# Mutating a nanobody against a GCN5-related N-acetyltransferase

The starting design is a nanobody whose CDR3 lies along a strand of its target, a GCN5-related N-acetyltransferase from Gemmatimonadaceae. All structures and binding effects here come from computation, not measurement.

Target sequence: MHDADDVARLLAAAGARLAADGFRNWIPPYPIERVRRDAAERELWLVREDDVPVATYTLATSPPRPYDPSPWPDPALPAVYLNRLAVDPARQGAGLGAWCLSAIDERAAALGARAVRCDVLCENGALRRFYERRGYVAHGERAHSGWTFTCYERRLR

Starting nanobody: QVQLQESGGGLVQPGGSLRLSCAASGSFVGIVPSGWYRQTPGNQRELVATIISPINTNYADSLKGRFTISRENAENTVYLQMNSLKPEDTAIYYCKYGAYTRIYSAQLYWGQGTQVTVSS

Computed backbone of the complex, before any changes:
């Protein structure tokens, strides 16, 4: 309950910052009920720095919505699906997003995965570069809710 | 809760070496990325190095080759080996240690800071 409120606030703050940059795919903010559902059905992660919530991300071994057709070179490869990685906009710098991706790699390996997969809004060039610099490779696009996303995969090891 | 013990700083001549330590104690589960940052007066803390595992490390570009981050999991300790030190390396060095605290929850802790001074 308390963590879901903190996650919802982080998602709303990150979504507002994306909108200020011209990307409205997280507007309106994720409702608390959706956050609670993720907490019940997926791995809803919350990162605190000196007890202050600073980042969140959601992981699972299946995508929240199936890929059809699959964009992946090896669709059967065991993978972790990353959704809603958000860093508190007030905490920009210091590499917290990169820290999260490193923690995600370690969790994915612990779950037996060989890859991490995520979708990035195709027009968000800065966010795409963030993932690409960290070894994520683009494997096509898919549409959802009027938006087009680039599908990314990072192979582990 | 986690407590950090930083050590290994001090005064050293140019070209010298120091090894910083950050030992964590307390209740935590699993290993998360940890690292070192540094700060000079009037500036923000800047990244020095991060580590997840012996083969998954990252360094600030300007420090590559001179500094090595490592971790001893049995001792919950993160190290920064600093070689070929220059006066511009003078700064307060901070450990940032990560730990899992409960299911799907991680906490990042800052150390108190360790002064490193490189001068003749």
């Amino acid at each position: 309950m308390h963590d879901a409120d903190d996650v919802a606030r982080l998602l709303a703050a990150a979504g507002a910052r994306l909108a200020a940059d011209g990307f409205r795919n997280w507007i309106p903010p994720y409702p608390i009920e959706r956050v609670r559902r993720d907490a019940a059905e997926r791995e809803l992660w919350l990162v605190r720095e000196d007890d202050v919530p600073v980042a969140t991300y959601t992981l699972a071994t299946s995508p929240p919505r199936p890929y059809d057709p699959s964009p992946w070179p090896d669709p059967a490869l065991p993978a972790v699906y990353l959704n809603r990685l958000a860093v508190d906009p007030a905490r920009q710098g210091a590499g917290l997003g990169a820290w999260c991706l490193s923690a995600i790699d370690e969790r994915a390996a612990a779950l037996g995965a060989r890859a991490v997969r995520c979708d990035v809004l195709c027009e968000n060039g800065a966010l795409r570069r963030f993932y690409e610099r960290r070894g994520y490779v683009a494997h096509g696009e898919r549409a959802h809710s009027g938006w087009t996303f680039t599908c990314y995969e990072r192979r582990l090891r | 809760q986690v407590q950090l013990q930083e050590s290994g700083g001090g005064l050293v001549q140019p070209g010298g070496s120091l090894r910083l330590s950050c030992a964590a104690s307390g209740s935590f589960v699993g290993i998360v990325p940890s690292g070192w940052y540094r700060q000079t007066p009037g500036n923000q803390r800047e990244l020095v190095a991060t580590i997840i595992s012996p083969i998954n490390t990252n360094y600030a570009d300007s420090l590559k080759g001179r500094f090595t981050i490592s971790r001893e999991n049995a001792e919950n300790t993160v190290y920064l080996q600093m070689n070929s030190l220059k006066p511009e390396d003078t700064a307060i060095y901070y450990c940032k240690y990560g730990a899992y605290t409960r299911i799907y929850s991680a906490q990042l802790y800052w150390g108190q800071g360790t002064q490193v001074t490189v001068s003749s």

Numbering is sequential along each chain, not by an antibody scheme. Residues belong to the nanobody unless marked as the target's.

Tyr104, Ala106 and Leu108 form backbone hydrogen bonds along the target stretch from Leu46 to Asp50. On a neighbouring helix, target Trp99 meets Leu108 and the CDR1 residues Val32 and Pro33, while Ile52 of CDR2 rests against target Ser102 and Glu106. Salt bridges join Lys96 to target Glu49 and Arg102 to target Asp3.

Each candidate is built from and compared with the template, the best design so far.

## Candidate 1

Leu108 lies against target Val47, Glu49 and Trp99, whereas Ser34, Ser105 and Tyr109 only graze the target. Would glycine in place of Ser34, lysine in place of Ser105, serine in place of Leu108 and glutamate in place of Tyr109 disrupt binding?

Prediction: Yes, severely, and no reliable pose emerges. Losing leucine's hydrophobic surface is a plausible cause, though the mutations cannot be separated. The template stays.

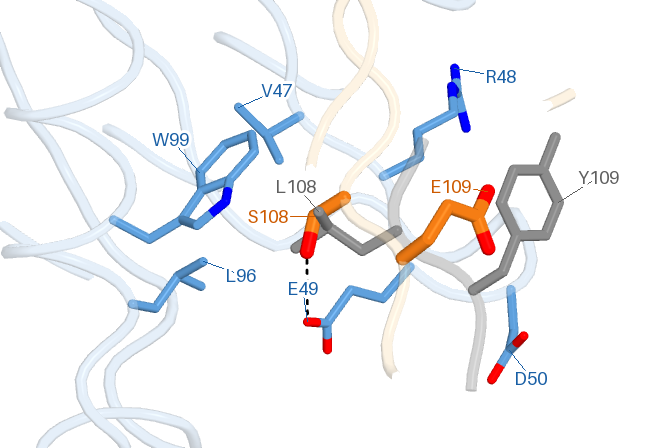
Serine in place of Leu108 and glutamate in place of Tyr109, with old side chains gray, new ones orange, and target residues including Val47, Asp50 and Trp99 blue. Here and below, any dashes link polar atoms that lie close in one sampled model; the text goes by what most predictions agree on, which may be fewer bonds.

## Candidate 2

Gly98 in CDR3 has no lasting target contact, while Leu108 spans the target's strand and helix. How would you characterise the impact of isoleucine in place of each on the bound state?

Prediction: The bound state is destabilised, and the template stays. Ile98 and Lys96 now meet target Trp99, which loses its contact with Ile108 and its hydrogen bond to Pro33. Target Glu49 loses the Lys96 salt bridge and its contact with Trp110. Added bulk at position 98, altered branching at 108, or both may unsettle the fit.

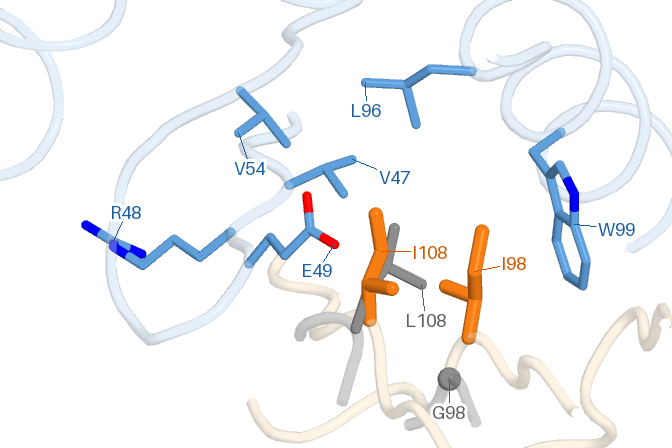
Isoleucine in place of Leu108 and Gly98, with target Val47, Glu49 and Trp99.

## Candidate 3

Ile31 brushes target Glu106, Tyr100 lies on target Trp45, Arg102 pairs with target Asp3 but sits near target Arg48, and Ala106 binds through its backbone. Indicate whether leucine in place of both Ile31 and Tyr100, asparagine in place of Arg102 and isoleucine in place of Ala106 raise, lower or preserve binding.

Prediction: They raise it, and this becomes the template. Ile106 keeps the backbone bonds and adds packing against target Trp45, Val47 and Trp99. Leu31 settles against target Glu106, and Leu100 still meets target Trp45. Asn102 gives up both the salt bridge and the like-charge encounter. Filling the hydrophobic patch at 106 is an attractive explanation, but no mutation is isolated.

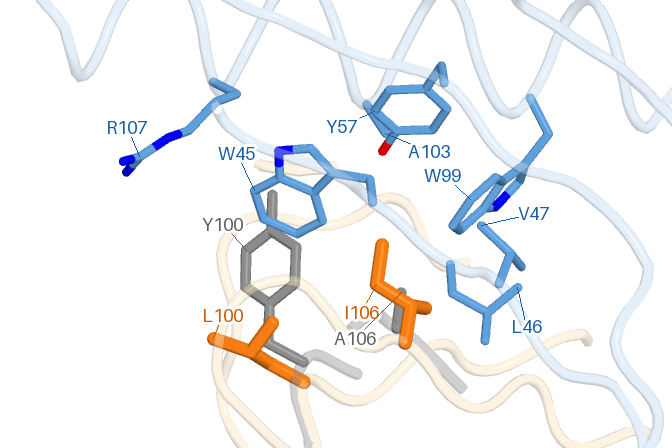
Isoleucine in place of Ala106 and leucine in place of Tyr100, with target Trp45, Val47 and Trp99.

## Candidate 4

Leu108 still nestles among target Val47, Glu49 and Trp99. Could you check whether glutamate in place of Leu108 gives the target a stronger partner than the template?

Prediction: No, a far weaker one, with no dependable pose. This mutation suffices alone, probably because it puts a carboxylate against hydrophobic groups and beside the negative target Glu49. The template stays.

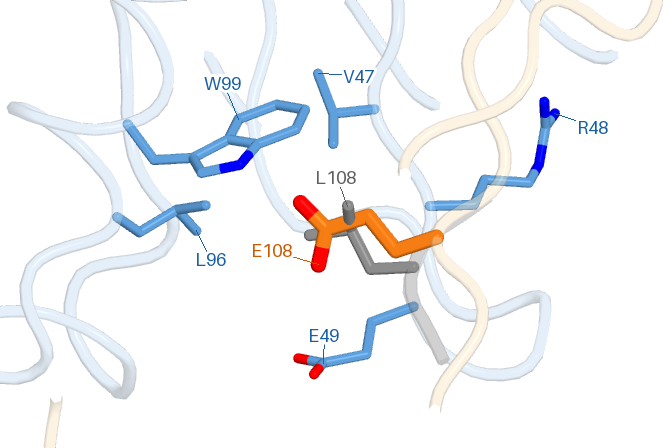
Glutamate in place of Leu108, with target Val47, Glu49, Leu96 and Trp99.

## Candidate 5

Leu31 in CDR1 touches target Glu106, and Leu108 supplies both packing and a backbone bond to target Arg48. Would tyrosine in place of Leu31 and alanine in place of Leu108 disrupt binding?

Prediction: Yes, binding weakens, and neither is kept. Tyr31 makes no stable contact. Ala108 bonds to the backbone of target Arg48 and Asp50 but loses the side-chain packing. Backbone pairing apparently cannot make up for the contacts lost at these positions.

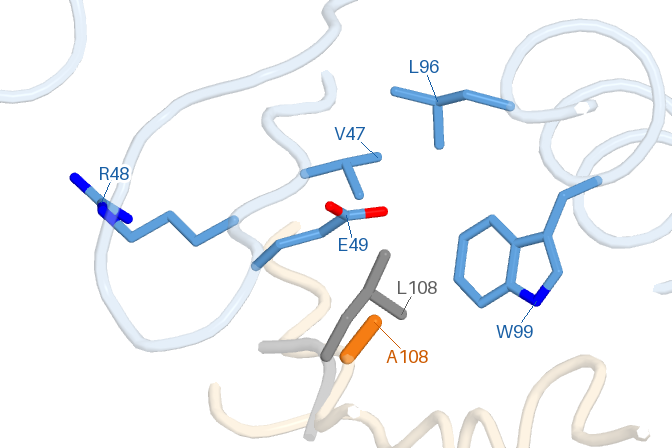
Alanine in place of Leu108, with target Val47, Arg48, Glu49 and Trp99.

## Candidate 6

Ile52 touches target Glu106, while Tyr104 lies against target Glu43 and Trp45 and pairs with the backbone of target Leu46. How do glutamine in place of Ile52 and valine in place of Tyr104 affect the bound state?

Prediction: It is greatly destabilised, leaving no convincing pose. Valine probably cannot cover the surface that the aromatic ring did, although glutamine may contribute. The template stays.

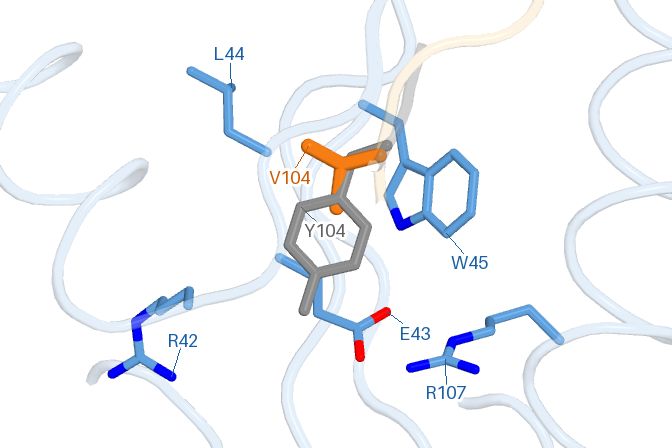
Valine in place of Tyr104, with target Glu43 and Trp45.

## Candidate 7

Val32 and Leu108 both touch target Trp99, Leu100 touches target Trp45, and Asn58 in CDR2 has no regular partner. Indicate whether isoleucine in place of Val32, valine in place of Asn58, serine in place of Leu100 and proline in place of Leu108 raise, lower or preserve binding.

Prediction: They lower it sharply, and the nanobody cannot be placed reliably. Proline lacks an amide hydrogen and may break the backbone pairing with target Arg48, but the other mutations could also matter. None is kept.

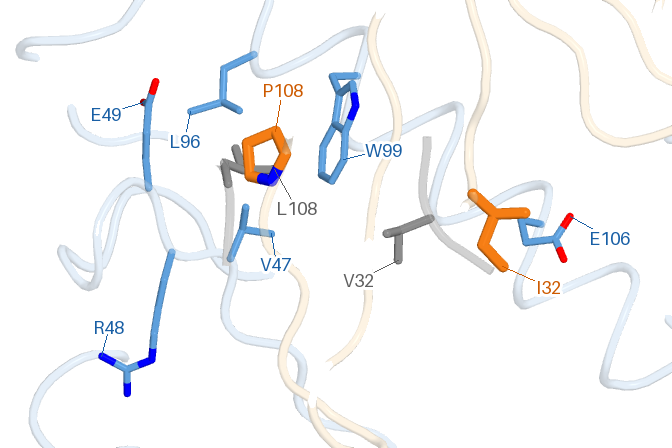
Proline in place of Leu108 and isoleucine in place of Val32, with target Arg48, Trp99 and Glu106.

## Candidate 8

Ile52 meets target Glu106, and Leu108 meets target Val47, Glu49 and Trp99. Could you check whether histidine in place of Ile52 and glutamate in place of Leu108 make a stronger partner?

Prediction: No, a much weaker one, without a credible pose. Glu108 was already damaging alone, so this says little about histidine. The template stays.

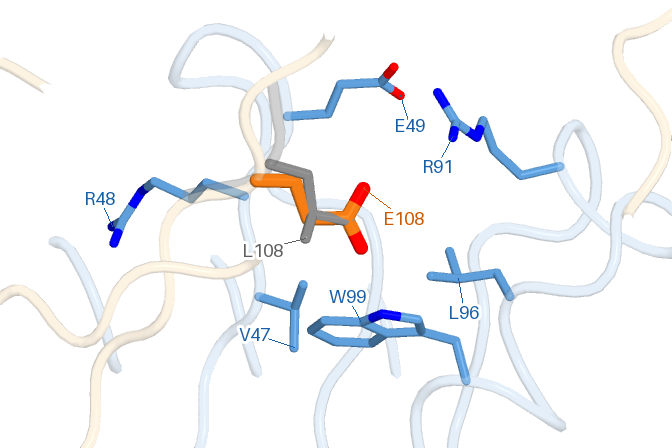
Glutamate in place of Leu108, with target Val47, Glu49, Arg91 and Trp99.

## Candidate 9

Ile52 rests on the helix at target Glu106. Would threonine in place of Ile52 disrupt binding?

Prediction: No, binding looks about the same, and the template keeps isoleucine. Thr52 touches target Ser102 instead, suggesting that a smaller, more polar branched side chain can trade one helix contact for another.

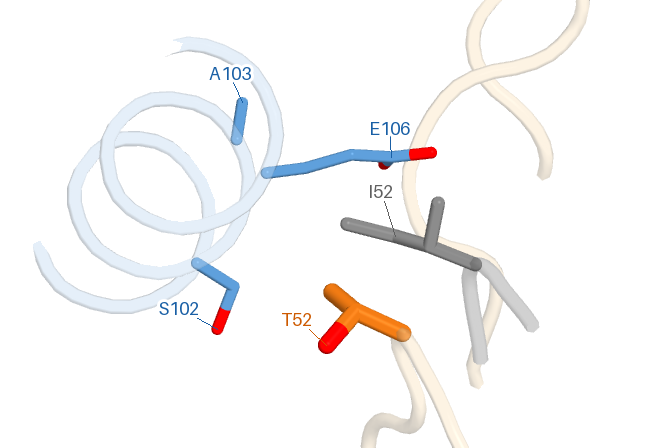
Threonine in place of Ile52, with target Ser102, Ala103 and Glu106.

## Candidate 10

Gln107 in CDR3 lies alongside target Arg48. How would you characterise the impact of tyrosine in place of Gln107 on the bound state?

Prediction: The bound state is stabilised, and Tyr107 joins the template. It keeps the packing and adds a hydrogen bond to target Arg48, although Leu31 loses its contact with target Glu106. Aromatic rings pair well with arginine's flat, charged group, which may explain the gain together with the new bond.

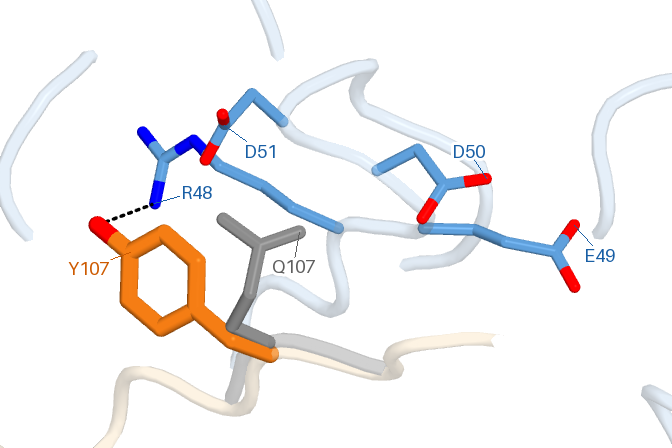
Tyrosine in place of Gln107, with target Arg48, Asp50 and Asp51.

## Candidate 11

Val32, Pro33 and Leu108 surround target Trp99, Pro33 also touches target Ser102 and Ala103, and Tyr107 engages target Arg48. Indicate whether isoleucine in place of both Val32 and Leu108, with glutamate in place of both Pro33 and Tyr107, raises, lowers or preserves binding.

Prediction: The combination lowers it, so the template stays. Ile32 shifts to target Ala103 and Glu106. Glu33 touches and hydrogen-bonds to target Trp99 but loses proline's other contacts, while Ile108 retains leucine's packing partners. Glu107 still meets target Arg48, without the hydrogen bond, and sits near target Asp51. Charge repulsion and an altered CDR1 fit may both contribute.

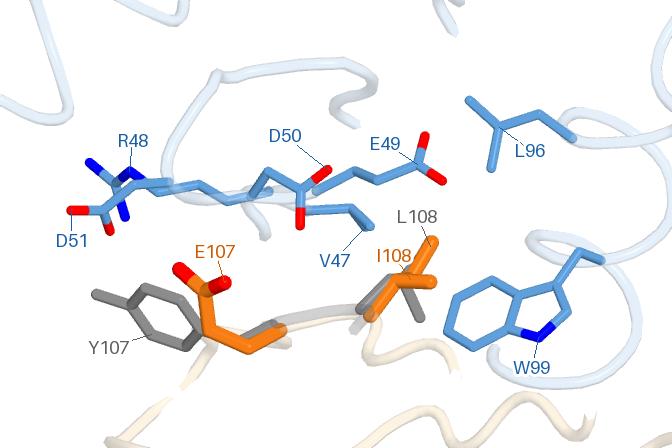
Isoleucine in place of Leu108 and glutamate in place of Tyr107, with target Arg48, Asp51 and Trp99.

## Candidate 12

Asn102 has no persistent contact, while Tyr104, Tyr107 and Leu108 line the strand, touching target Trp45, Arg48 and Val47 respectively. Could you check whether arginine in place of Asn102, leucine in place of Tyr104, tryptophan in place of Tyr107 and glutamate in place of Leu108 make a stronger partner?

Prediction: No, a far weaker one, with no trustworthy pose. Glu108 could account for this alone, leaving the other mutations unjudged. None is kept.

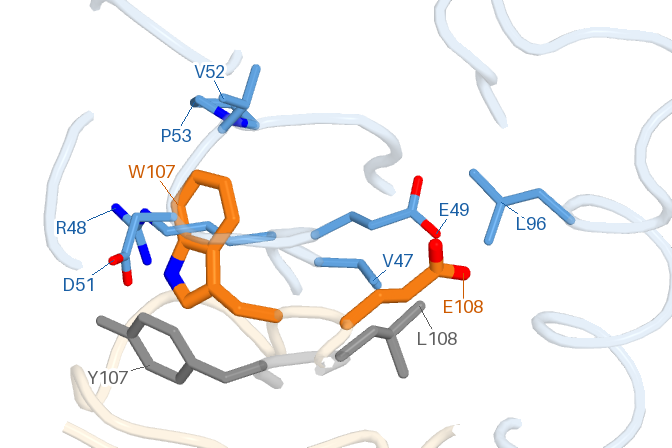
Glutamate in place of Leu108 and tryptophan in place of Tyr107, overlaid on the template's pose, with target Val47, Arg48 and Glu49.

## Candidate 13

Leu100 covers target Trp45, and Leu108 contacts target Val47, Glu49 and Trp99. Would glutamine in place of Leu100 and arginine in place of Leu108 disrupt binding?

Prediction: Yes, severely, and no clear pose remains. Although arginine could complement target Glu49, the site seems to prefer a hydrophobic residue. The polar Gln100 may add to the loss. The template stays.

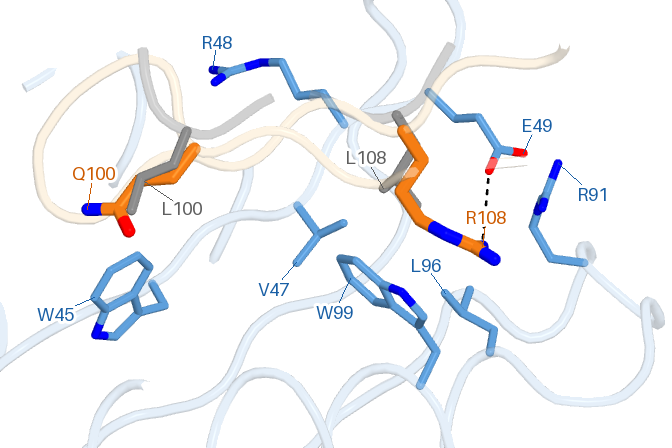
Arginine in place of Leu108 and glutamine in place of Leu100, with target Trp45, Glu49 and Trp99.

## Candidate 14

Val32 sits against target Trp99. What is the impact of tyrosine in place of Val32 on the bound state?

Prediction: It is strongly destabilised, so valine stays. Tyr32 leaves target Trp99 for target Trp45 and Ala103. Tyr107 loses its hydrogen bond to target Arg48, and Leu108 its backbone bond to target Asp50. The ring is probably too large for valine's niche.

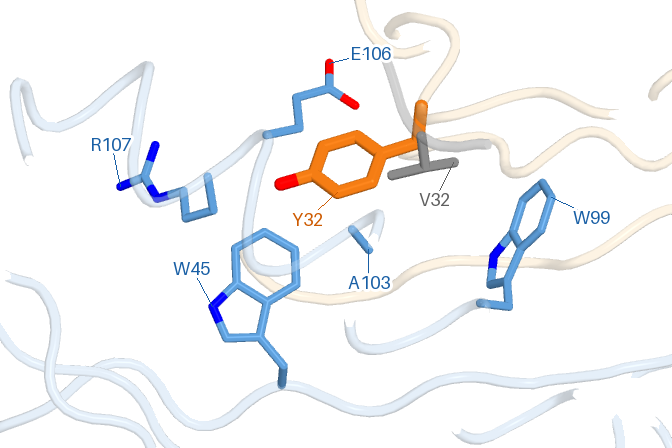
Tyrosine in place of Val32, with target Trp45, Trp99 and Ala103.

## Candidate 15

In CDR3, Ile103 only skims target Arg107, and Ser105 makes faint contact with target Trp45, Leu46 and Arg48. Indicate whether valine in place of Ile103 and leucine in place of Ser105 raise, lower or preserve binding.

Prediction: They raise it, and both enter the template. Val103 rests on target Trp45, and Leu105 against target Leu46 and Arg48. The added packing appears to outweigh the loss of hydrogen bonds from Tyr107 to target Arg48 and from Leu108 to target Asp50. Neither mutation can be credited alone.

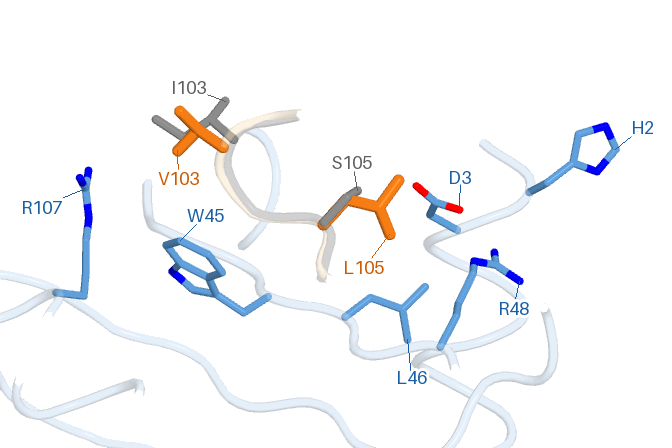
Leucine in place of Ser105 and valine in place of Ile103, with target Trp45, Leu46 and Arg48.

## Candidate 16

Val32 and Leu108 both lean on target Trp99. Could you check whether tyrosine in place of Val32 and isoleucine in place of Leu108 make a stronger partner than the template?

Prediction: No, a much weaker one, and neither is kept. Tyr32 trades its packing for a backbone hydrogen bond to target Glu106, Val103 loses target Trp45, and Lys96 gains contact with target Trp99. Ile108 keeps leucine's contacts, so tyrosine, already harmful alone, is the likelier cause.

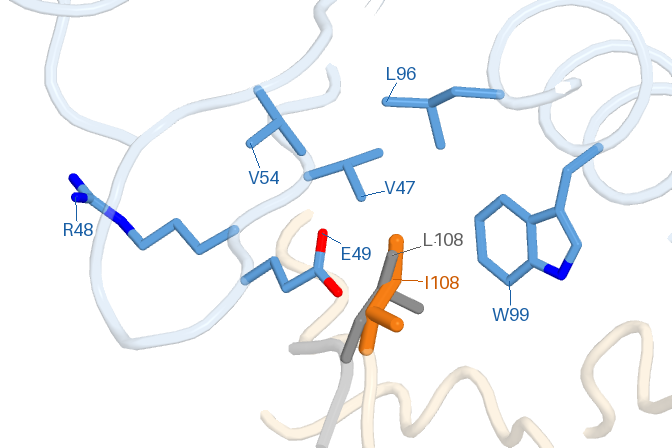
Isoleucine in place of Leu108, with target Val47, Glu49 and Trp99.

## What this target wants from a binder

Candidate 15 is the best design overall, carrying Leu31, Leu100, Asn102, Val103, Leu105, Ile106 and Tyr107. It is predicted to bind far better than the start, with moderate confidence in its modelled interface.

Final nanobody: QVQLQESGGGLVQPGGSLRLSCAASGSFVGLVPSGWYRQTPGNQRELVATIISPINTNYADSLKGRFTISRENAENTVYLQMNSLKPEDTAIYYCKYGALTNVYLIYLYWGQGTQVTVSS

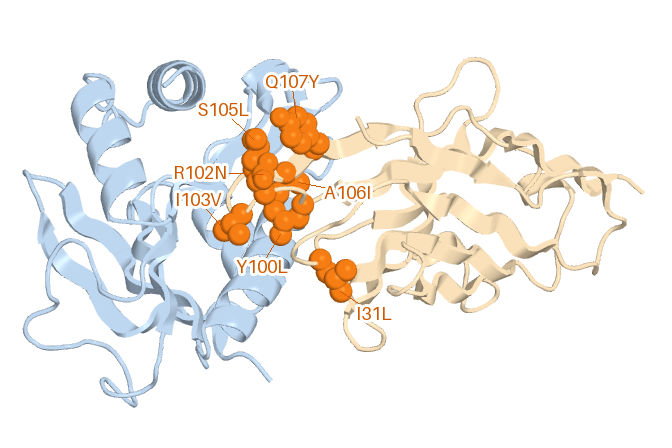
The whole final complex, with the target pale blue, the nanobody pale orange and side chains that differ from the start as orange spheres.

The predictions favor a CDR3 that pairs its backbone with target Leu46 and Arg48 through positions 104, 106 and 108, while hydrophobic side chains cover target Trp45, Val47 and Trp99. Leucine is preferred at 108: every candidate replacing it fares worse, though only glutamate is tested alone. Tyrosine at 107, beside target Arg48, helps by itself. The aliphatic Leu100, Val103, Leu105 and Ile106 are supported as parts of combinations, and Tyr104 appears worth keeping.

Against the helix, the predictions favor compact Val32 and Pro33 at target Trp99, while position 52 accepts isoleucine or threonine. They argue against tyrosine at 32 and glutamate at 108 and, less directly, against small residues, proline or arginine at 108 and a negative charge at 107.